# Fitting a nanobody to a plasmid stabilization protein

The target is a bacterial plasmid stabilization protein.

Target sequence: MPKLIPSKKFLEDIEKVRSNVVLRKNIAKTLNQLETNPLHPGLHLERIVNDPTAWSVRIDRRYRLSFDPCKLLPAGNPDWSDTIFLLRVLDHDDLYKNPR

Its site combines an N-terminal strand (K3 to P6), a hydrophobic patch including F10, L31 and L86, and polar residues such as R18, R24, N32 and E35. The binder is a nanobody, numbered sequentially along its chain, with binding loops CDR1, CDR2 and CDR3.

Starting sequence: QVQLVESGGGVVQPGRSLRLSCAASGFGILGFVTGWYRQAPGKQRELVASIDVLEGTTNYADSVKGRFTISRDNSKNTMYLQMNSLKPEDTAVYYCATTVYVRSSRPSYWGQGTQVTVSS

Structure prediction before any mutation:
Amino acid sequence: MPKLIPSKKFLEDIEKVRSNVVLRKNIAKTLNQLETNPLHPGLHLERIVNDPTAWSVRIDRRYRLSFDPCKLLPAGNPDWSDTIFLLRVLDHDDLYKNPR
Amino acid sequence: QVQLVESGGGVVQPGRSLRLSCAASGFGILGFVTGWYRQAPGKQRELVASIDVLEGTTNYADSVKGRFTISRDNSKNTMYLQMNSLKPEDTAVYYCATTVYVRSSRPSYWGQGTQVTVSS
């Protein structure tokens, strides 16, 4: 079960959507699932190809969550049981432009 | 590594105020749930106040409600405990703590503690 460490920008992104109760609930659900199993199909885990190491998961139709895995296996794949550094919560287009 | 460093403790007379600070450093960002705990000699460590930035809530022990205020400044990666109307029973070592798990309120990282002594 990975530790989830939020970045400053992640916390700022959360603050910007403070008043959106539905989105906050969906973010919490996504974080719970990420902590349980990062490979769960419902997360729609994807590599962010324009970033050296970041991945994304789906929060809802509009919003995505980006993160860095803190440890890579020798073959370059993430160690999904190790710490996950949470980067951003942004809508789809913004996330892929600014994944960190 | 997350490192938490408390400051602001000291010796004060009853009825006075102190402000404790907790700075996170290293890779250390204050997590989703952060809080202050205290431990008096011979007693178990108890929660004093907590802030949950995901839920947007604060919680206080009954013994400190109305006297203590927790706050956090994410831009400085620092959490505070404003302690007003201090009483001798507030005497304890105060610890800041944070969690890196969404499903658990148990702290993952602890500071080393700062002594608060309230005596005449």

Every structure and binding outcome here is computed rather than measured. Each candidate is compared with the parent sequence, the best design so far, and its substitutions carry forward only where stated.

## CDR3 and its neighboring loops

Does V100N/Y101S favor or disfavor binding?

Prediction: Neither, so the parent sequence stays. The binder's V100 lies against target K3 and I5 and pairs backbones with L4, while asparagine keeps only K3. Binder S101 trades tyrosine's packing against target M1, K3 and E35 for a hydrogen bond to E35. Binder V102 gains target N32, but binder R103 loses its bonds to E35. Gains and losses may cancel.

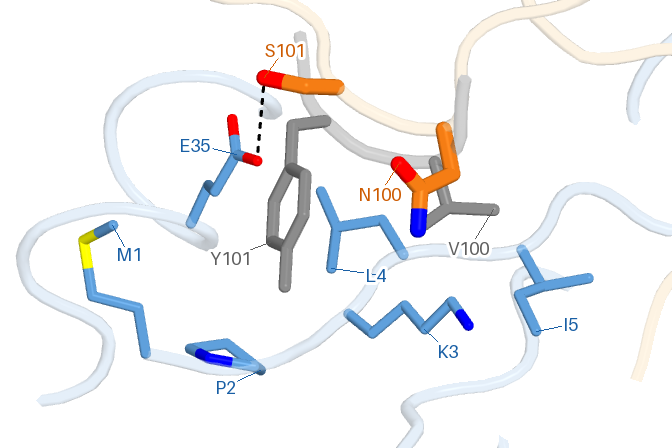
V100N/Y101S near target K3, L4, I5 and E35, with old side chains gray, new ones orange and target residues blue. In every panel, a dashed line is a polar contact in that particular model; the text follows the consensus of the predictions, so the two can differ.

Is G31E/Y101L a stronger binder than the parent sequence?

Prediction: No, much weaker. In the parent sequence, G31 grazes target P6 and Y101 rests against target M1, K3 and E35. The candidate cannot be placed reliably, so contacts offer no explanation, though glutamate may need room that glycine does not.

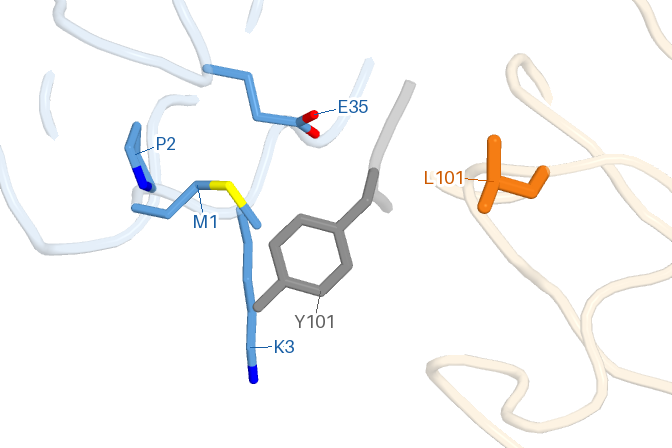
Y101L overlaid on the parent's pose, near target M1, K3 and E35.

What is the effect of G31F/L54V on binding?

Prediction: Negative, strongly so. The binder's L54 normally touches target L31 and hydrogen-bonds through its backbone to R24. No dependable complex emerges for this candidate. A ring crowding target P6 or valine's shorter reach could be responsible.

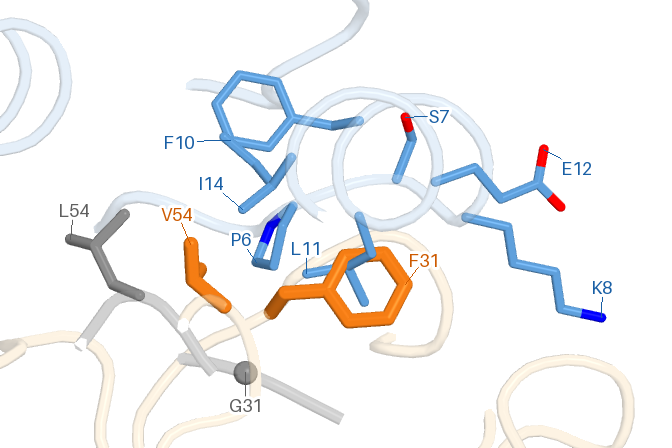
G31F/L54V overlaid on the parent's pose, near target P6, F10, L11 and I14.

Would G56D/Y101S hurt how this nanobody sticks?

Prediction: No, it should help. Binder G56 only brushes target R24, whereas aspartate forms a salt bridge with the positively charged R18. Binder S101 again swaps aromatic packing for a hydrogen bond to target E35, and binder V102 gains target N32. The charge pairing plausibly helps, but neither substitution is tested alone. Both enter the parent sequence.

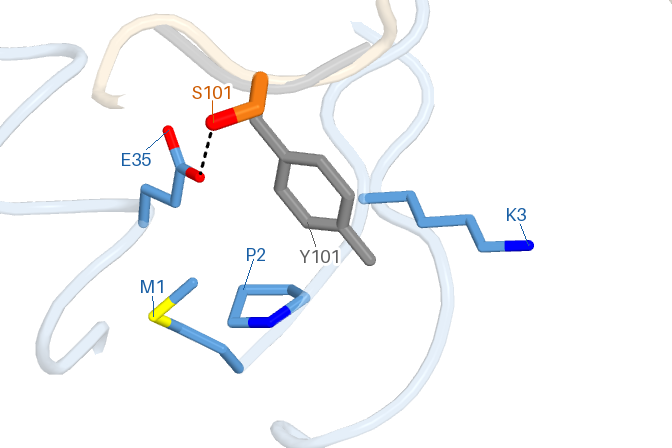
Y101S beside target M1, K3 and E35.

If I29S/D56F were built, would it beat the parent sequence?

Prediction: Most likely, yes. Binder I29 now only skims target I5, P6 and S7, while serine's hydroxyl bonds to the P6 backbone. Binder F56 gives up the salt bridge to spread across target I14, E15, R18 and R24, whose long side chains offer a ring ample surface. These gains seem to outweigh binder L54 losing its bond to R24. Both substitutions carry forward.

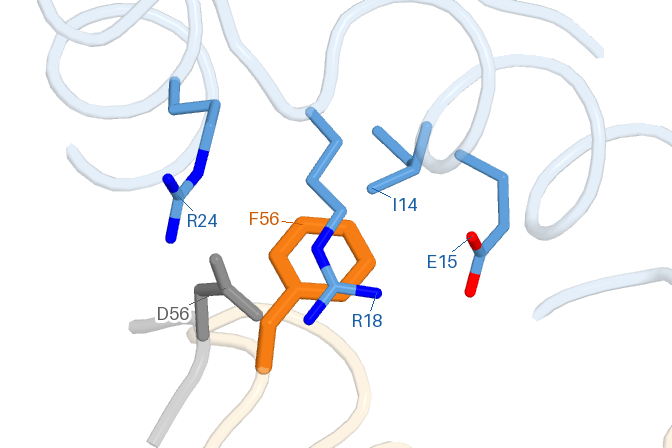
D56F among target I14, E15, R18 and R24.

## Along the target's strand and helices

Does V100L/V102G favor or disfavor binding?

Prediction: It strongly disfavors binding. Binder L100 keeps target I5 but loses K3 and the backbone pairing with L4. Binder V102 nestles against target L4 and L31 and bonds through its backbone to E35, while glycine barely reaches E35. Binder R103 gains a hydrogen bond to target N32, apparently too little to compensate.

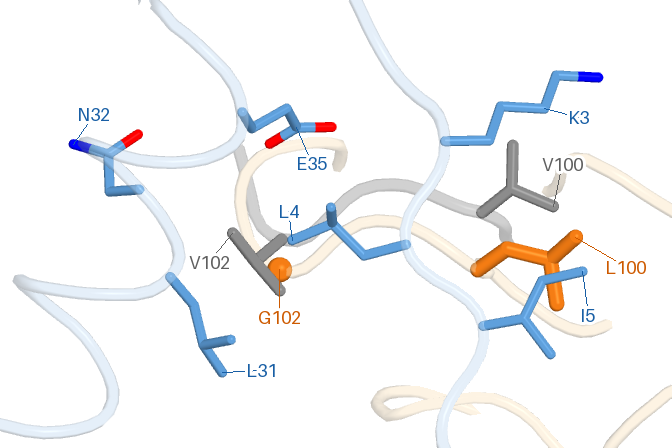
V100L/V102G near target K3, L4, I5, L31 and E35.

Is S29V/F32L a stronger binder than the parent sequence?

Prediction: No, about equivalent. Binder V29 replaces the hydrogen bond to target P6 with packing. Binder L32 keeps P6 but gives up the ring's contacts with target F10, L11, L31 and L86, while binder F27 picks up target T83. The contacts do not explain why these losses cost so little.

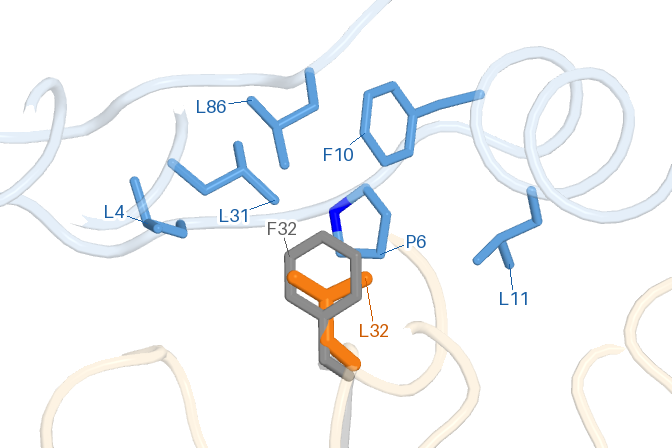
F32L near target P6, F10, L11, L31 and L86.

How does R103Y/Y109W affect binding?

Prediction: Negatively, by a wide margin. The parent's R103 lies along target M1, N32 and E35, its backbone bonded to E35, but tyrosine only grazes N32 and E35. Binder W109 lacks tyrosine's hydroxyl and loses the hydrogen bond to target K3, merely brushing I5. Either loss could loosen CDR3.

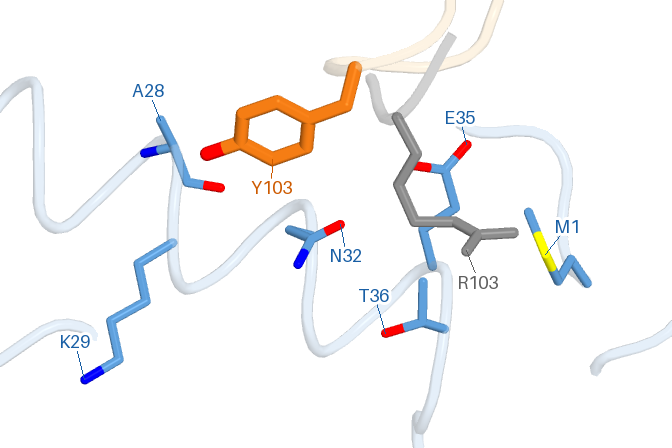
R103Y near target M1, N32, E35 and T36.

Would F56V/V100N hurt the nanobody's grip?

Prediction: Yes, it is expected to hurt badly. The binder loses the ring spanning target I14, E15, R18 and R24, along with the valine against target K3 and I5. The model gives no trustworthy arrangement, so blaming lost packing remains an inference.

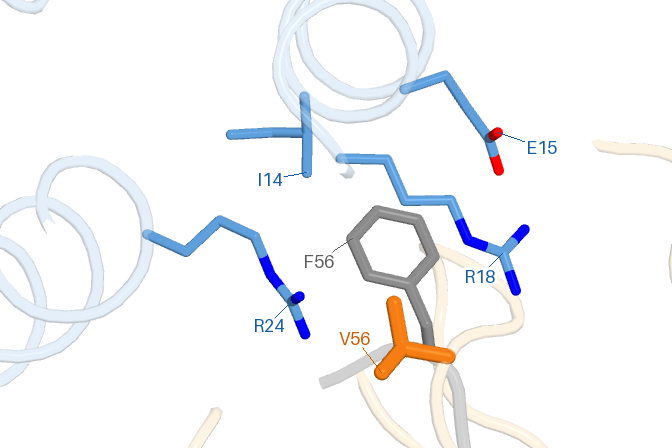
F56V overlaid on the parent's pose, near target I14, E15, R18 and R24.

If E55D/V102Y were made, would it outperform the parent sequence?

Prediction: Probably not; it would fall far short. Binder D55 loses glutamate's backbone hydrogen bond to target R24. Binder Y102 reaches target A28, L31 and N32 but surrenders L4 and the bond to E35. Packing also thins at binder F32, F56 and V100, suggesting that the whole nanobody shifts.

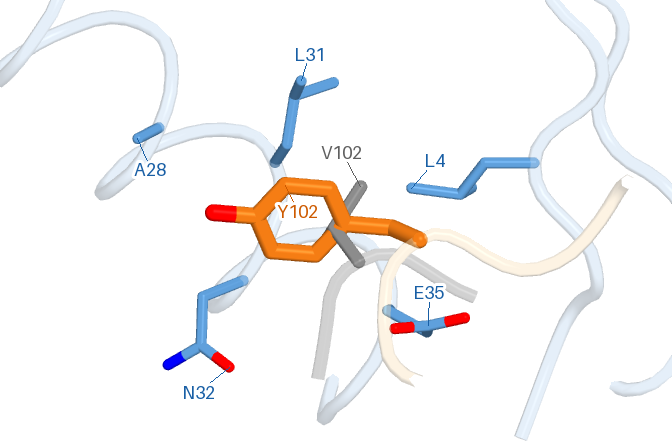
V102Y near target L4, A28, L31, N32 and E35.

Does F56P/V100N favor or disfavor binding?

Prediction: It disfavors binding. Of the ring's partners, binder P56 retains only target R24. Binder N100 hydrogen-bonds to the target's L4 backbone and touches P6, replacing valine's backbone pairing and its contacts with K3 and I5. Since V100N appears earlier in a neutral pair, the missing ring is the likelier cause, though the parent sequence differs.

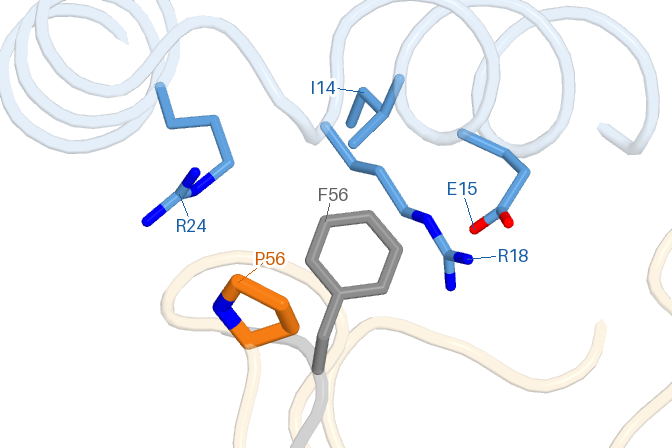
F56P near target I14, E15, R18 and R24.

## Around the target's E35

Is F32V/R103N a stronger binder than the parent sequence?

Prediction: No, far weaker. Binder V32 withdraws from the hydrophobic patch and scarcely meets target P6. Binder N103 leaves target M1 and N32, bonding to E35 and the backbones of P2 and L4. CDR3 seems to slip: its V102 replaces V100 in pairing with target L4, and its S101 and V102 lose their bonds to E35.

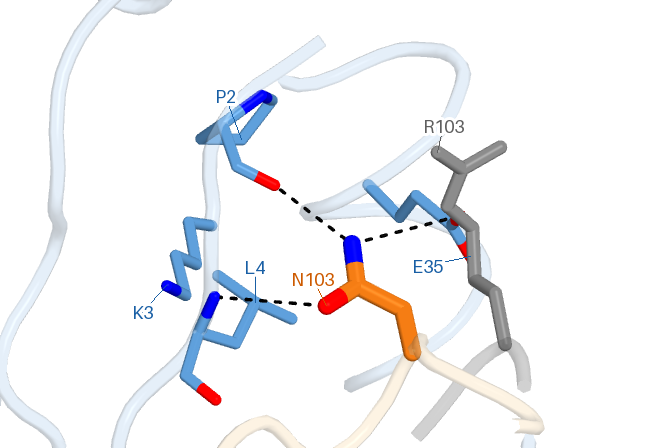
R103N near target P2, L4 and E35, with the parent overlaid on the new pose.

What is the effect of V102T/R103S?

Prediction: Negative, and heavily so. Binder T102 keeps target L31 and adds hydrogen bonds to N32 and E35, but loses L4. Binder S103 only skirts the surface arginine covers and drops its backbone bond to E35. New hydrogen bonds must compete with water, so they may not repay the lost packing.

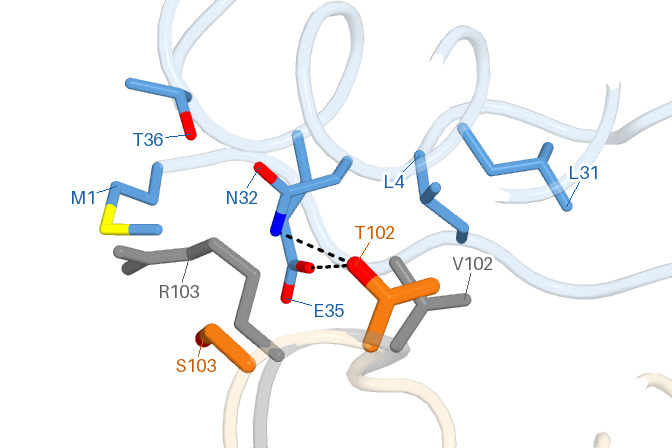
V102T/R103S near target L4, L31, N32 and E35.

Would E55D/R103S hurt binding?

Prediction: Yes, it should hurt. Both positions keep their backbone hydrogen bonds, to target R24 and E35 respectively, and serine adds a side-chain bond to E35. However, arginine's packing against target M1, N32 and E35 disappears, and binder F32 loses target L11. Arginine's length may be what serine cannot replace.

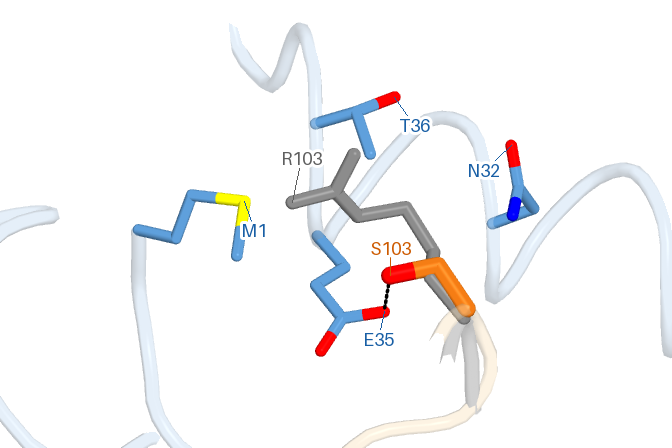
R103S near target M1, N32, E35 and T36.

## The CDR1 and CDR2 surfaces

If S29G/G31D were built, would it beat the parent sequence?

Prediction: Probably not; it would trail far behind. Binder G29 has no hydroxyl to bond with target P6 and makes no lasting contact. Binder D31 presses against P6, which glycine only grazes. Meanwhile, binder V100 and V102 lose their hold on target L4, hinting that bulk in CDR1 pushes CDR3 off the strand.

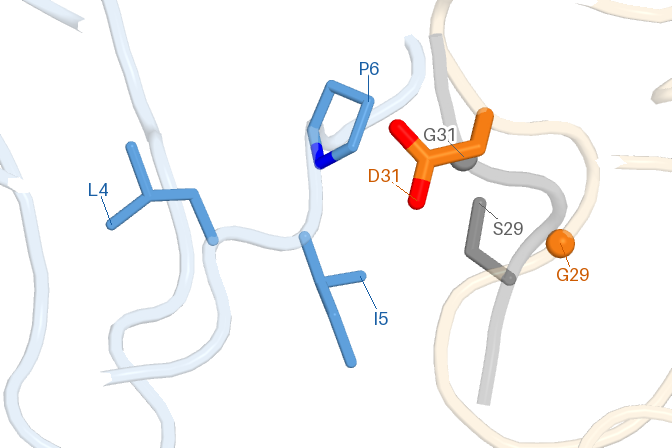
S29G/G31D beside target L4, I5 and P6.

Does F56G/R106I favor or disfavor binding?

Prediction: It disfavors binding. Binder G56 leaves target I14, E15 and R18 and hardly reaches R24. Binder position 106 makes no consistent contact as arginine or isoleucine, so the lost ring is the simpler explanation, although an indirect effect remains possible.

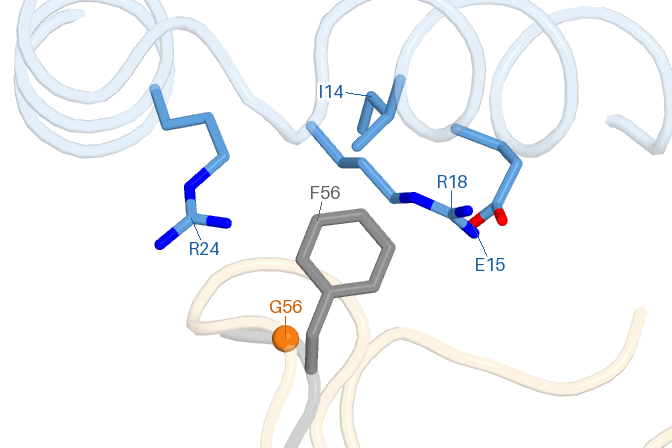
F56G near target I14, E15, R18 and R24.

How does V53F/S101K affect binding?

Prediction: Negatively, and severely so. Binder F53 settles against target E15, where valine only brushes L11 and I14. Binder K101 loses serine's hydrogen bond to target E35 and forms no salt bridge despite its opposite charge. Binder V102 also leaves target L4. Either larger side chain may disturb the fit.

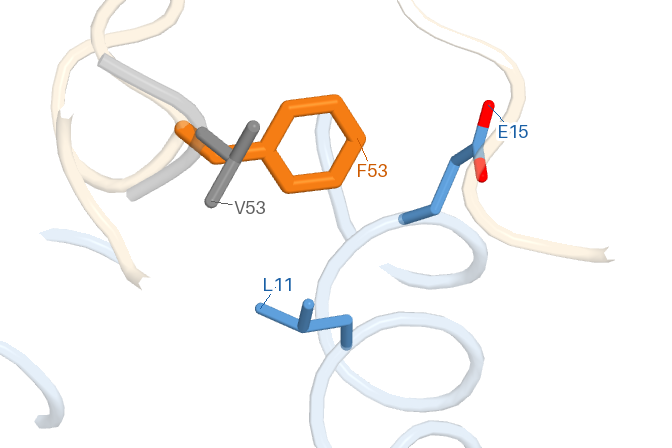
V53F beside target L11 and E15.

Is S29Q/G31L a stronger binder than the parent sequence?

Prediction: No, much weaker. Binder Q29 trades the hydrogen bond to target P6 for packing against P6 and S7, and binder L31 covers target I5 and P6. As with S29G/G31D, binder V100 and V102 let go of target L4. Acidic, aromatic and aliphatic replacements of binder G31 all fare poorly, which suggests a size limit, though none is tested alone.

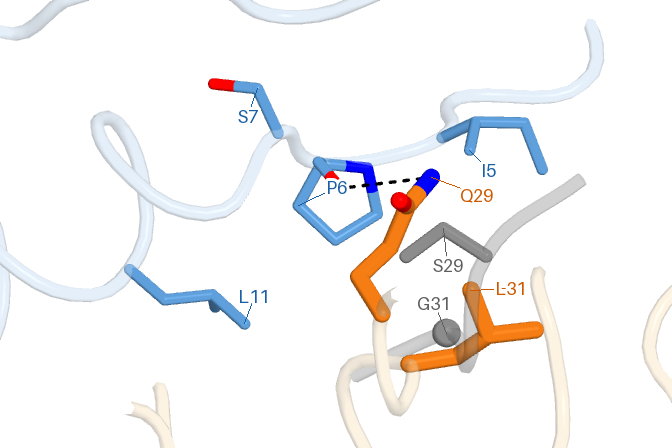
S29Q/G31L near target I5, P6, S7 and L11.

Would V53I/F56Y hurt how the nanobody sticks?

Prediction: No, it should actually help. Binder I53, like valine, only skims target L11. Binder Y56 keeps just target R18 among the ring's partners, and binder F32 loses L11, so these contacts do not explain the gain. It may be indirect, since binder S29 adds packing and backbone pairing with target P6, plus a hydrogen bond to the K8 backbone. Both substitutions carry forward.

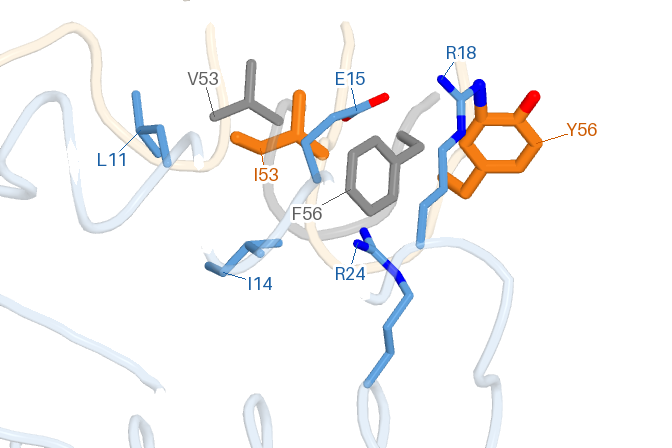
V53I/F56Y near target L11, I14, E15, R18 and R24.

## What this target wants from a binder

The best design in the series carries I29S/V53I/G56Y/Y101S. It is predicted to bind far better than the start, with a confidently modelled interface.

Final sequence: QVQLVESGGGVVQPGRSLRLSCAASGFGSLGFVTGWYRQAPGKQRELVASIDILEYTTNYADSVKGRFTISRDNSKNTMYLQMNSLKPEDTAVYYCATTVSVRSSRPSYWGQGTQVTVSS

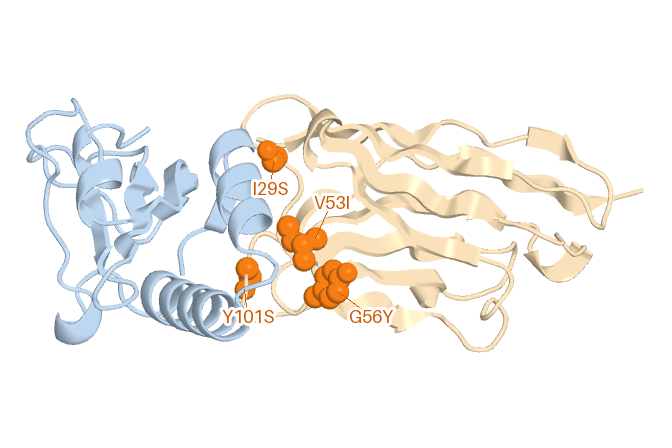
The final complex, with the target pale blue, the binder pale orange and side chains that differ from the start as orange spheres.

Because substitutions come in pairs, preferences at single positions are inferences. Along the target's strand, the predictions favor a close backbone fit: binder V100 pairing with target L4, a small hydroxyl at binder 29 bonding to target P6 and K8, and glycine at binder 31. Binder F27 covers target I5, C70 and F85, while binder Y109 hydrogen-bonds to target K3.

Around target L31 and E35, they favor a compact hydrophobe at binder 102, serine at 101 and arginine's long side chain at 103. Target R18 is best matched by an aromatic ring at binder 56. Binder F32 covers the hydrophobic patch, although leucine is tolerated alongside S29V.

The predictions argue against enlarging binder G31, replacing the ring at 56 with something small, or exchanging V102 or R103, even when the replacement offers extra hydrogen bonds.